The target is a nucleotidyltransferase domain-containing protein from Lachnospiraceae.

Target sequence: MKSKNNILELIKEQISLFDPFESAYLFGSAINPNLIHHDIDILIIYTKYSQEIEDSLKKVTEKLGETIDLPIDLTALSIREEQDTAFLEKIEPHYLKIK

Starting nanobody, numbered sequentially along the chain: QVQLVESGGGLVQPGGSLRLSCAASGSISSFQSMGWYRQAPGEQRESVASMQKFGSTYYADSVKGRFTISRDNAKNTVALQMNSLKPEDTAVYYCHARLFSSGRVYDYWGQGTQVTVSS

Predicted starting complex, target first:
Amino acid sequence: MKSKNNILELIKEQISLFDPFESAYLFGSAINPNLIHHDIDILIIYTKYSQEIEDSLKKVTEKLGETIDLPIDLTALSIREEQDTAFLEKIEPHYLKIK
Amino acid sequence: QVQLVESGGGLVQPGGSLRLSCAASGSISSFQSMGWYRQAPGEQRESVASMQKFGSTYYADSVKGRFTISRDNAKNTVALQMNSLKPEDTAVYYCHARLFSSGRVYDYWGQGTQVTVSS
């Protein structure tokens, strides 16, 4: 696997896939130097769950899965859920902002 | 492979209640969502209610205020409490789970359980 900057660049080539979401982050073993690199973890934060969000999550998963050789695992949560779980705080500083 | 097993369907009079339950063979905490769809004869399958991995819920407008989705992590189940049932709620109800893994979307479906609301 190429460097984490190369992975982020590949994702950003398809940045419009992320338009329906509030924010998105790359995290996990692909960008954490202390972990063995096995997969690519993407965190998506949306405002309110809807059929559009569900369809968009599927589209992101499938489109990025077509272009990136490593397994992609997607985790999605609302703004409220991120606040309640402190998900970003718990993975700090090992994430890169996609959007 | 994940298996979903539904229970709790049946015949009920208008205004009555039923509770559907769905037991999963795998840990439900790994799914992005679990929920319920329904299909009446001649209609397309529609989403009724779902619960996201971290607790957000969705309800179709037609069931809001009458149906409540819940999960029990200890029993590895998701339930749908259906109150104030109407004849238009008559359908086959399907448990559904979605997992995003390895660049793929996995959709798992139960076999369906019949709910009939009739006097």

All structures and binding effects described here are computed, and none has been measured.

The first mutant, F100Q, is predicted to bind worse than its parent, the starting nanobody. The edit replaces an aromatic ring in CDR3 with a polar amide. Neither sequence settles into a reliable pose on the target, so the loss cannot be traced to a particular contact. Phe100 stays.

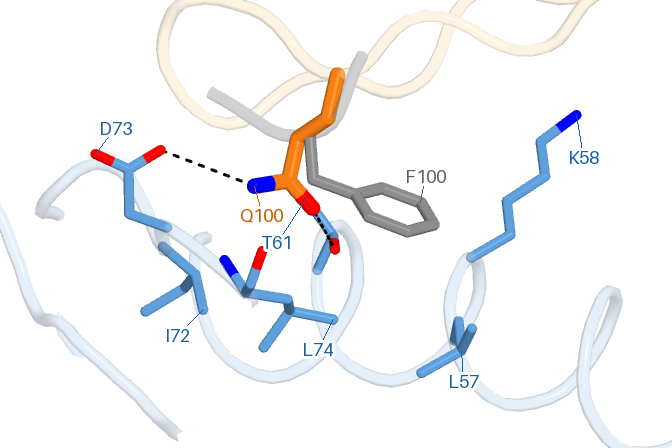
F100Q is shown near target Leu57, Lys58, Thr61 and Leu74, with the old side chain in gray, the new one in orange and the target's residues in blue. These views use one predicted model apiece and draw its polar contacts as dashes; the description keeps to bonds found in a majority of the models.

S56I/F100N is also predicted to bind worse. It trades a small CDR2 hydroxyl for a branched hydrocarbon and puts a shorter amide at position 100. The binding mode remains uncertain, and the effects of the two edits cannot be separated.

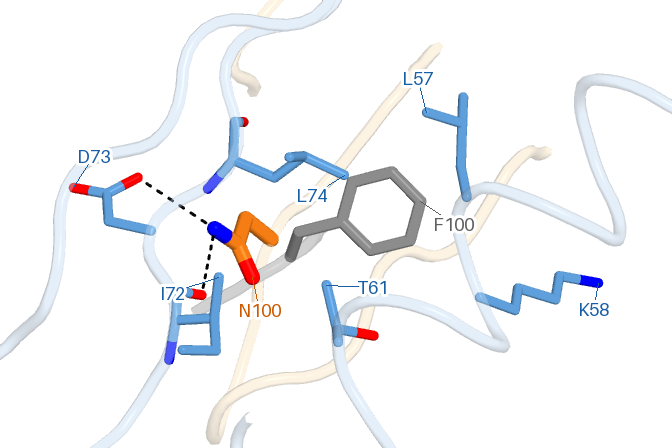
The F100N edit is shown with target Leu57, Lys58, Thr61 and Leu74.

With G103V, predicted binding again falls below that of the parent. Valine restricts a backbone that glycine leaves flexible, which could matter in CDR3, but there is no dependable complex in which to check that idea.

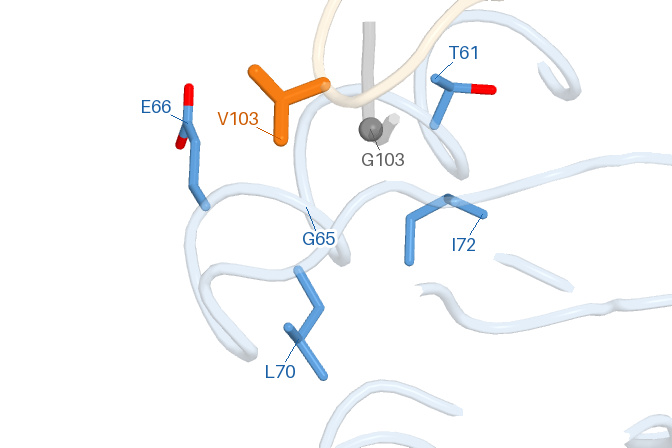
G103V is shown with target Thr61, Gly65 and Ile72.

The mutant S56Y/V105T is predicted to bind worse. It places a large ring in CDR2 and swaps a CDR3 valine for a polar residue of similar shape. Its position on the target is unresolved, so contacts offer no explanation.

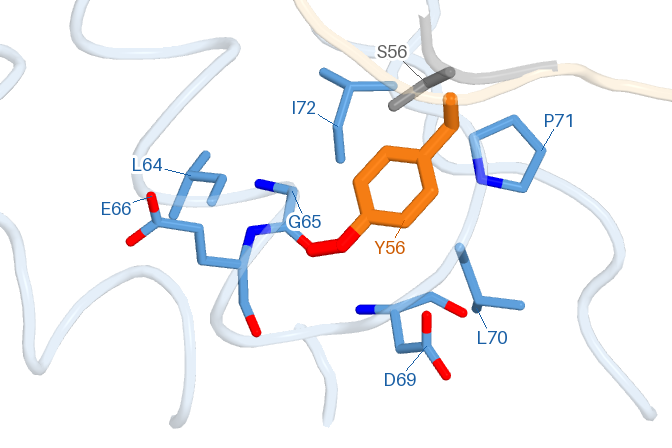
S56Y is shown near target Leu64, Gly65, Pro71 and Ile72, with the parent laid onto the mutant's pose.

V105R weakens predicted binding as well. A long, positively charged side chain replaces a compact hydrophobic one, and the nanobody still has no well-defined site.

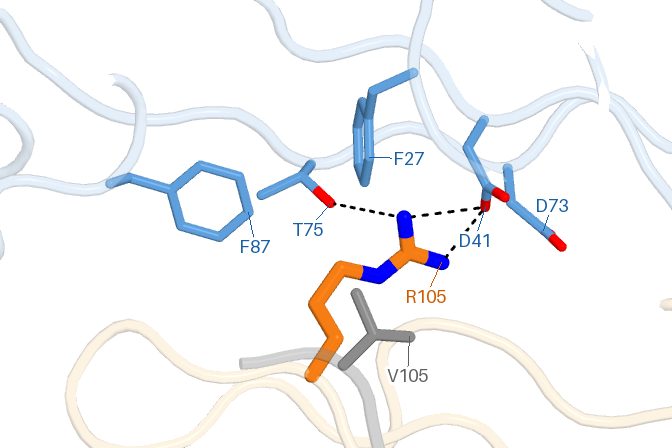
V105R is shown near target Asp41, Asp73 and Phe87, with the parent laid onto the mutant's pose.

F100H/V105N is predicted to bind worse, again without a trustworthy pose. Every mutant so far that makes binder position 100 or 105 more polar has lost ground. This suggests that hydrophobic side chains are useful there, although several of those mutants carry a second edit.

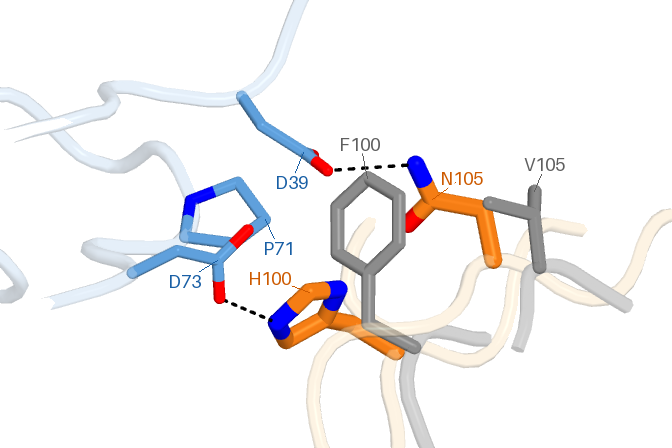
F100H/V105N is shown near target Asp39, Pro71 and Asp73, with the parent laid onto the mutant's pose.

S50K is predicted to bind better, and the nanobody now adopts a defined pose. The new lysine in CDR2 lies at the start of a target helix, in light contact with target Tyr49, Gln51 and Glu54. Lysine reaches much farther than serine, and its positive charge may be attracted to Glu54, though no salt bridge is seen. Such faint contacts explain the gain only in part. This mutant becomes the parent.

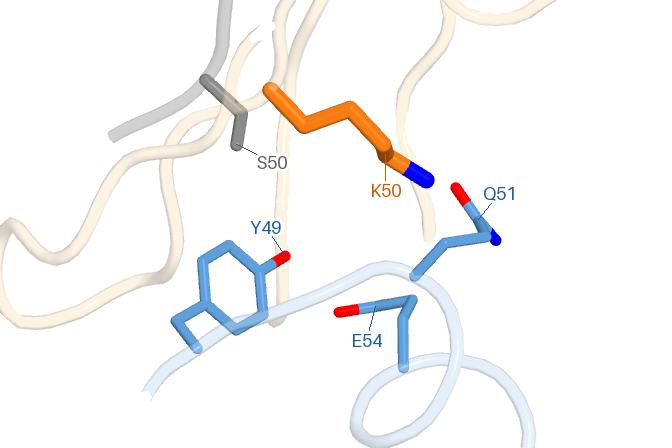
S50K is shown with target Tyr49, Gln51 and Glu54.

R104Y is predicted to bind far worse than the new parent, and the defined pose disappears. Arg104 in CDR3 only grazes target Thr61, so its direct contact does not account for so large an effect. Its charge or its influence on loop shape may be what tyrosine fails to replace.

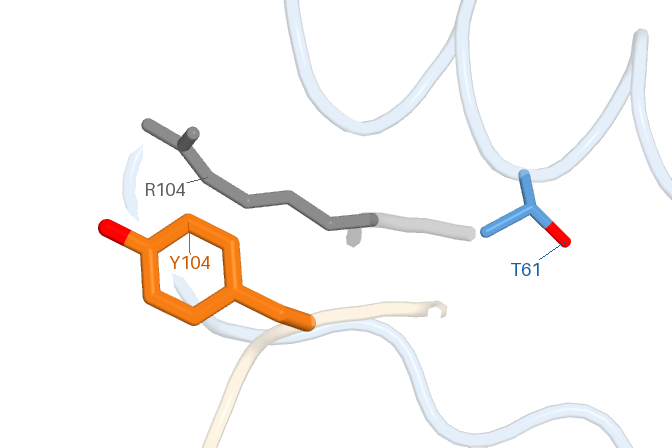
R104Y is shown beside target Thr61, with the mutant laid onto the parent's pose.

For G103L, the prediction is much worse binding and no reliable pose. In the parent, Gly103 skims target Thr61, Glu62 and Gly65 on the helix and Pro71 and Ile72 in the following loop. Leucine adds bulk and limits backbone freedom, and CDR3 as it sits in this parent may be unable to accommodate the change.

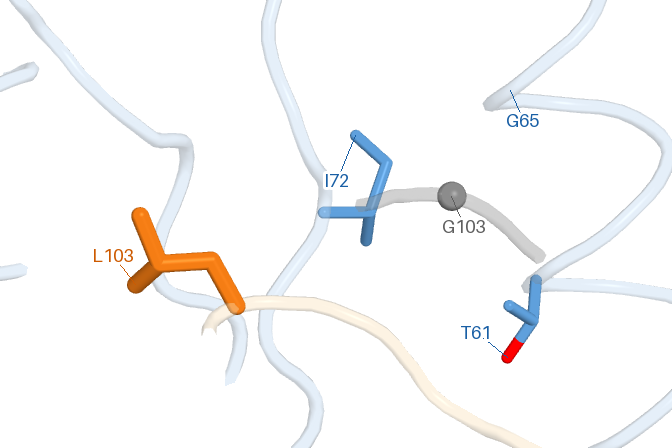
G103L is shown with target Thr61, Gly65 and Ile72, with the mutant laid onto the parent's pose.

Q32Y is likewise predicted to bind far worse. Gln32 in CDR1 makes light contact with target Glu54, Leu57 and Ala76, where the helix runs beside a strand. A slender, flexible amide plausibly fits this partly polar spot better than a rigid ring, but the mutant has no settled pose to confirm it.

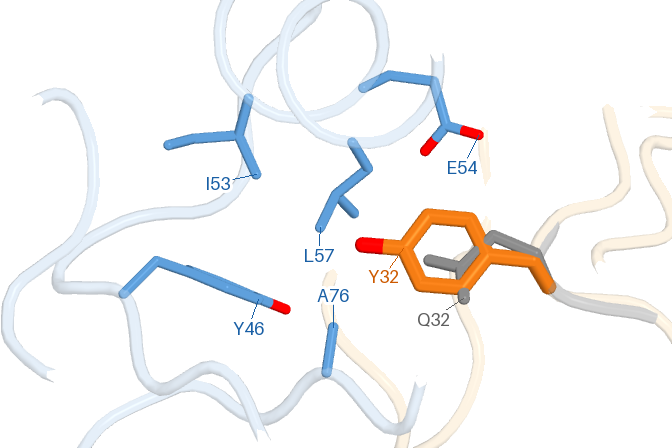
Q32Y is shown with target Glu54, Leu57 and Ala76, with the mutant laid onto the parent's pose.

Predicted binding becomes far worse with K50F, and the pose is lost. Phenylalanine offers neither a charge to target Glu54 nor a hydrogen bond to target Gln51. Since both serine and phenylalanine fare worse than lysine, the position seems to need reach combined with a polar, perhaps specifically positive, tip.

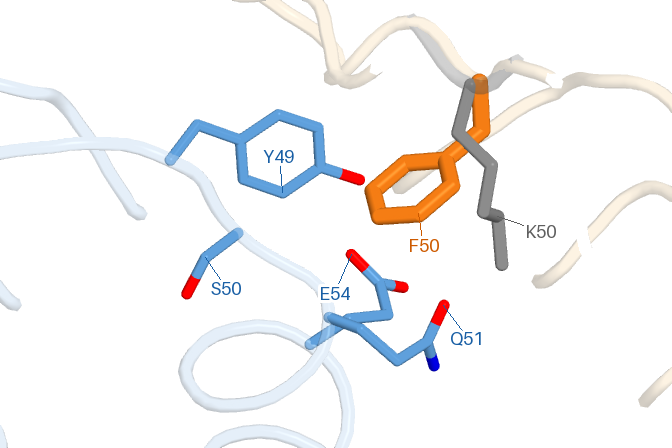
K50F is shown with target Tyr49, Gln51 and Glu54, with the mutant laid onto the parent's pose.

S56F is predicted to bind much worse and cannot be placed with confidence. The parent's Ser56 hydrogen-bonds to target Tyr46 and Glu81, makes a further bond to Glu81 through its backbone, and rests against target Tyr49. Phenylalanine removes the hydroxyl and probably crowds the site. The earlier mutants with isoleucine or tyrosine here, though each carries another edit, are consistent with a preference for a small polar residue.

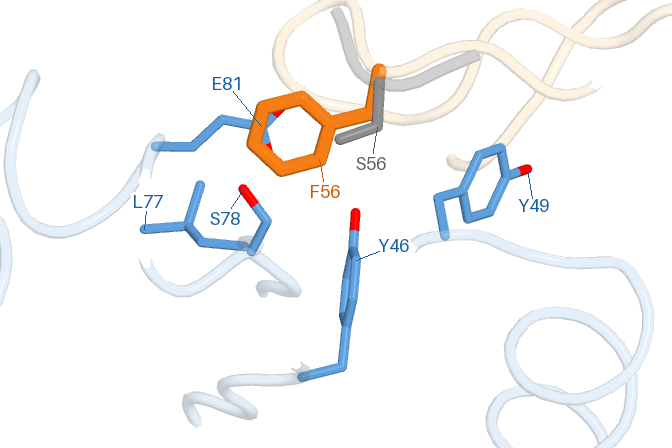
S56F is shown with target Tyr46, Tyr49 and Glu81, with the mutant laid onto the parent's pose.

The conservative pair F54Y/S102T is predicted to bind far worse, leaving no defined complex. Binder Phe54 in CDR2 lies against target Thr75, Leu77 and Glu81, while Ser102 in CDR3 just reaches target Pro71 and Ile72. An added hydroxyl could be costly to bury at the first site, and a branched side chain could strain the loop at the second. Either edit, or both, may be responsible.

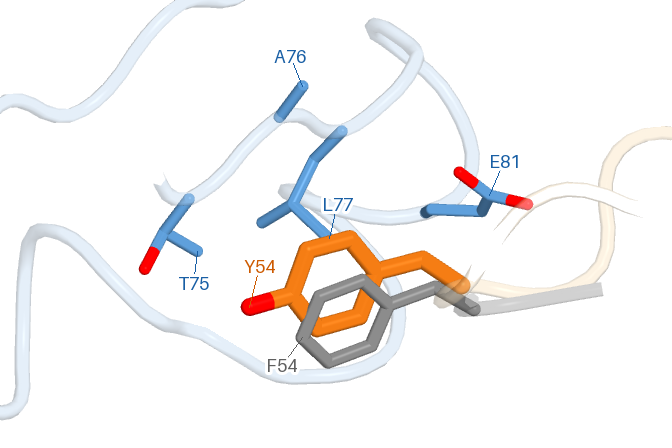
F54Y is shown with target Thr75, Leu77 and Glu81, with the mutant laid onto the parent's pose.

Y58Q/F100D also gives far worse predicted binding and an unresolved pose. Two aromatic contacts are removed together: binder Tyr58 in CDR2 covers target Tyr49, Ser50 and Gln51, and Phe100 sits among target Leu57, Lys58, Thr61 and Leu74. Aspartate could in principle pair with the lysine, but burying a charge beside two leucines is usually expensive. The share due to each edit is unknown.

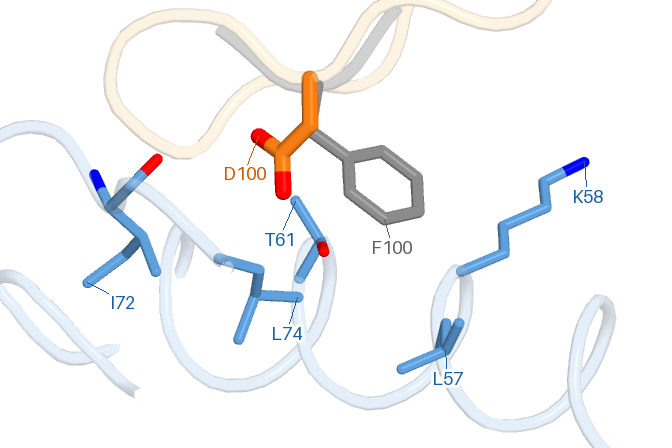
F100D is shown with target Leu57, Lys58, Thr61 and Leu74, with the mutant laid onto the parent's pose.

F100N/S102M is predicted to bind far worse, with no convincing pose. Methionine lengthens a side chain that has only slight contact with target Pro71 and Ile72, while asparagine withdraws the ring from the patch around target Leu57 and Leu74. The lost ring is the likelier cause, since every mutant with a more polar residue at position 100 is disfavored, but this pair does not isolate it.

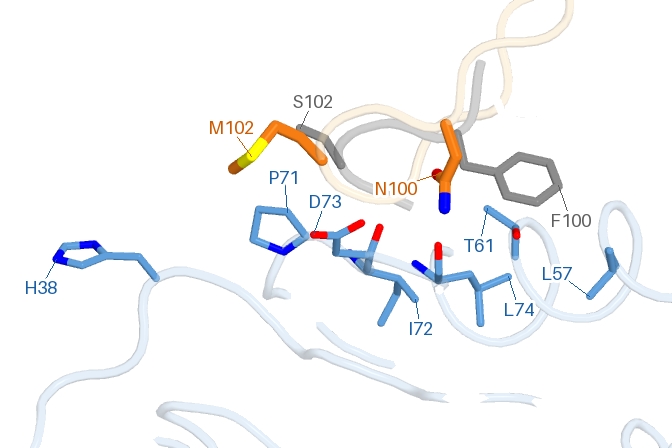
F100N/S102M is shown with target Leu57, Pro71, Ile72 and Leu74, with the mutant laid onto the parent's pose.

Q52A/S102M is predicted to bind far better. In CDR2, Ala52 keeps the contact that Gln52 makes with target Tyr49 but gives up a hydrogen bond to the backbone of target Ala76. Met102, like the serine before it, only brushes target Pro71 and Ile72.

The new contacts appear elsewhere. Binder Gln32 now hydrogen-bonds to target Glu54, and Lys50 packs against target Tyr49 and hydrogen-bonds to target Gln51. A smaller residue at position 52 may let the neighboring loops settle closer, although neither edit is tested alone. The example shows that losing a hydrogen bond can be acceptable when the surrounding fit improves. Both edits are carried into the next parent.

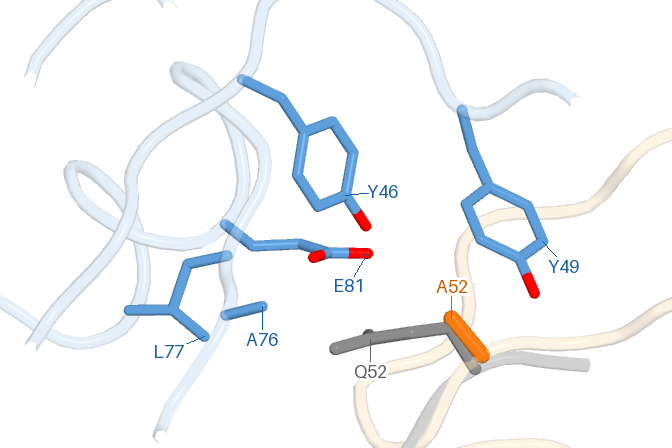
Q52A is shown with target Tyr46, Tyr49 and Ala76.

Y58L/G103L is predicted to bind better than that parent. Binder Leu58 covers the same target residues as the tyrosine did: Tyr49, Ser50 and Gln51. Where Gly103 made only glancing contacts, Leu103 nestles against target Leu64, Gly65, Ile68 and Ile72, a hydrophobic patch at the end of the helix. The backbones of both Met102 and Leu103 now hydrogen-bond to the backbone of target Ile72, and binder Phe54 extends its contacts to target Ala76 and Thr85.

Some interactions are surrendered: the hydrogen bonds from binder Ser47 to target Gln51 and from Ser56 to target Tyr46, and the packing of Lys50 against target Tyr49. G103L alone was strongly disfavored in an earlier parent, so its effect appears to depend on context. Ala52, Met102 or the accompanying Leu58 may allow a placement in which the leucine fits. The gain belongs to the pair, and this mutant becomes the parent.

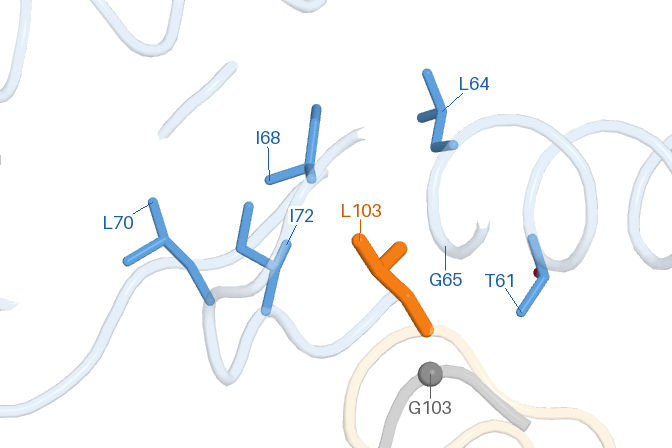
G103L is shown with target Leu64, Gly65, Ile68 and Ile72.

With S101G, the nanobody is predicted to bind far worse and loses its defined pose. Ser101 has only marginal contact with target Ile72 and Asp73, too little to explain the result directly. It lies between Phe100 and the backbone bonds of residues 102 and 103, so a flexible glycine may loosen the stretch that holds them in place. Serine is retained.

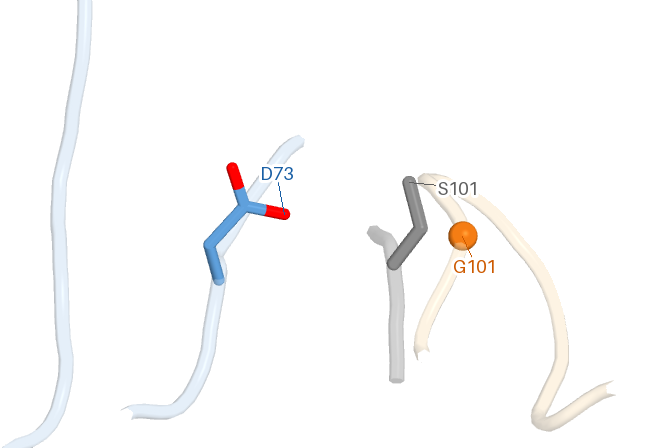
S101G is shown beside target Asp73, with the mutant laid onto the parent's pose.

The best design overall is therefore S50K/Q52A/Y58L/S102M/G103L. It is predicted to bind far better than the starting nanobody, and its interface is modelled with confidence.

Final sequence: QVQLVESGGGLVQPGGSLRLSCAASGSISSFQSMGWYRQAPGEQRESVAKMAKFGSTLYADSVKGRFTISRDNAKNTVALQMNSLKPEDTAVYYCHARLFSMLRVYDYWGQGTQVTVSS

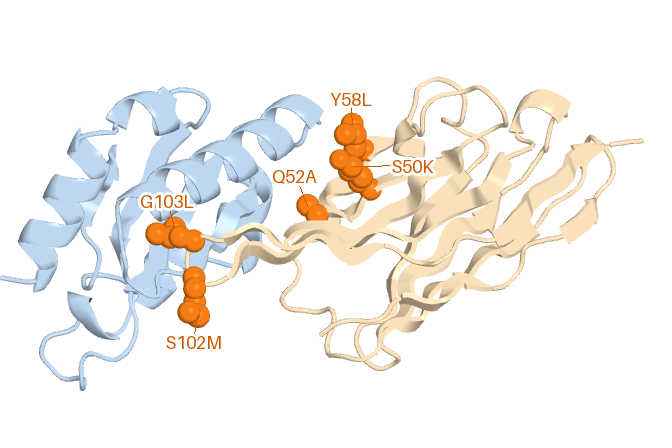
The whole final complex is shown with the target in pale blue, the binder in pale orange and the side chains that differ from the start as orange spheres.

The predictions favor a binder that lays hydrophobic CDR3 side chains along the target's helix and its neighboring loop and strand. Phe100 occupies the patch formed by target Leu57, Lys58, Thr61 and Leu74, and Val105 lies against target Lys58, Thr61 and Glu62. Leu103 fills the site by target Leu64, Ile68 and Ile72, though it is favored only in company with the other edits. Met102 rests on target Pro71, and backbone hydrogen bonds fasten this part of CDR3 to target Ile72 and Asp73.

The other end of the helix calls for polar partners. Target Glu54 accepts hydrogen bonds from binder Gln32 and Ser33 and forms a salt bridge with Arg98, although that arginine also lies near the like charge of target Lys58. Target Gln51 pairs with the long, charged Lys50. Elsewhere in CDR2, the favored arrangement has Ala52 and Leu58 against target Tyr49, a small hydroxyl at position 56 for target Glu81, and phenylalanine at position 54 across the strand from target Thr75 to Leu77.

The predictions disfavor polar replacements at binder positions 100 and 105, aromatic rings at 32, 50, 56 and 104, and glycine at 101. Several of these residues make little direct contact when edited, so a lightly touching position should not be assumed free to change.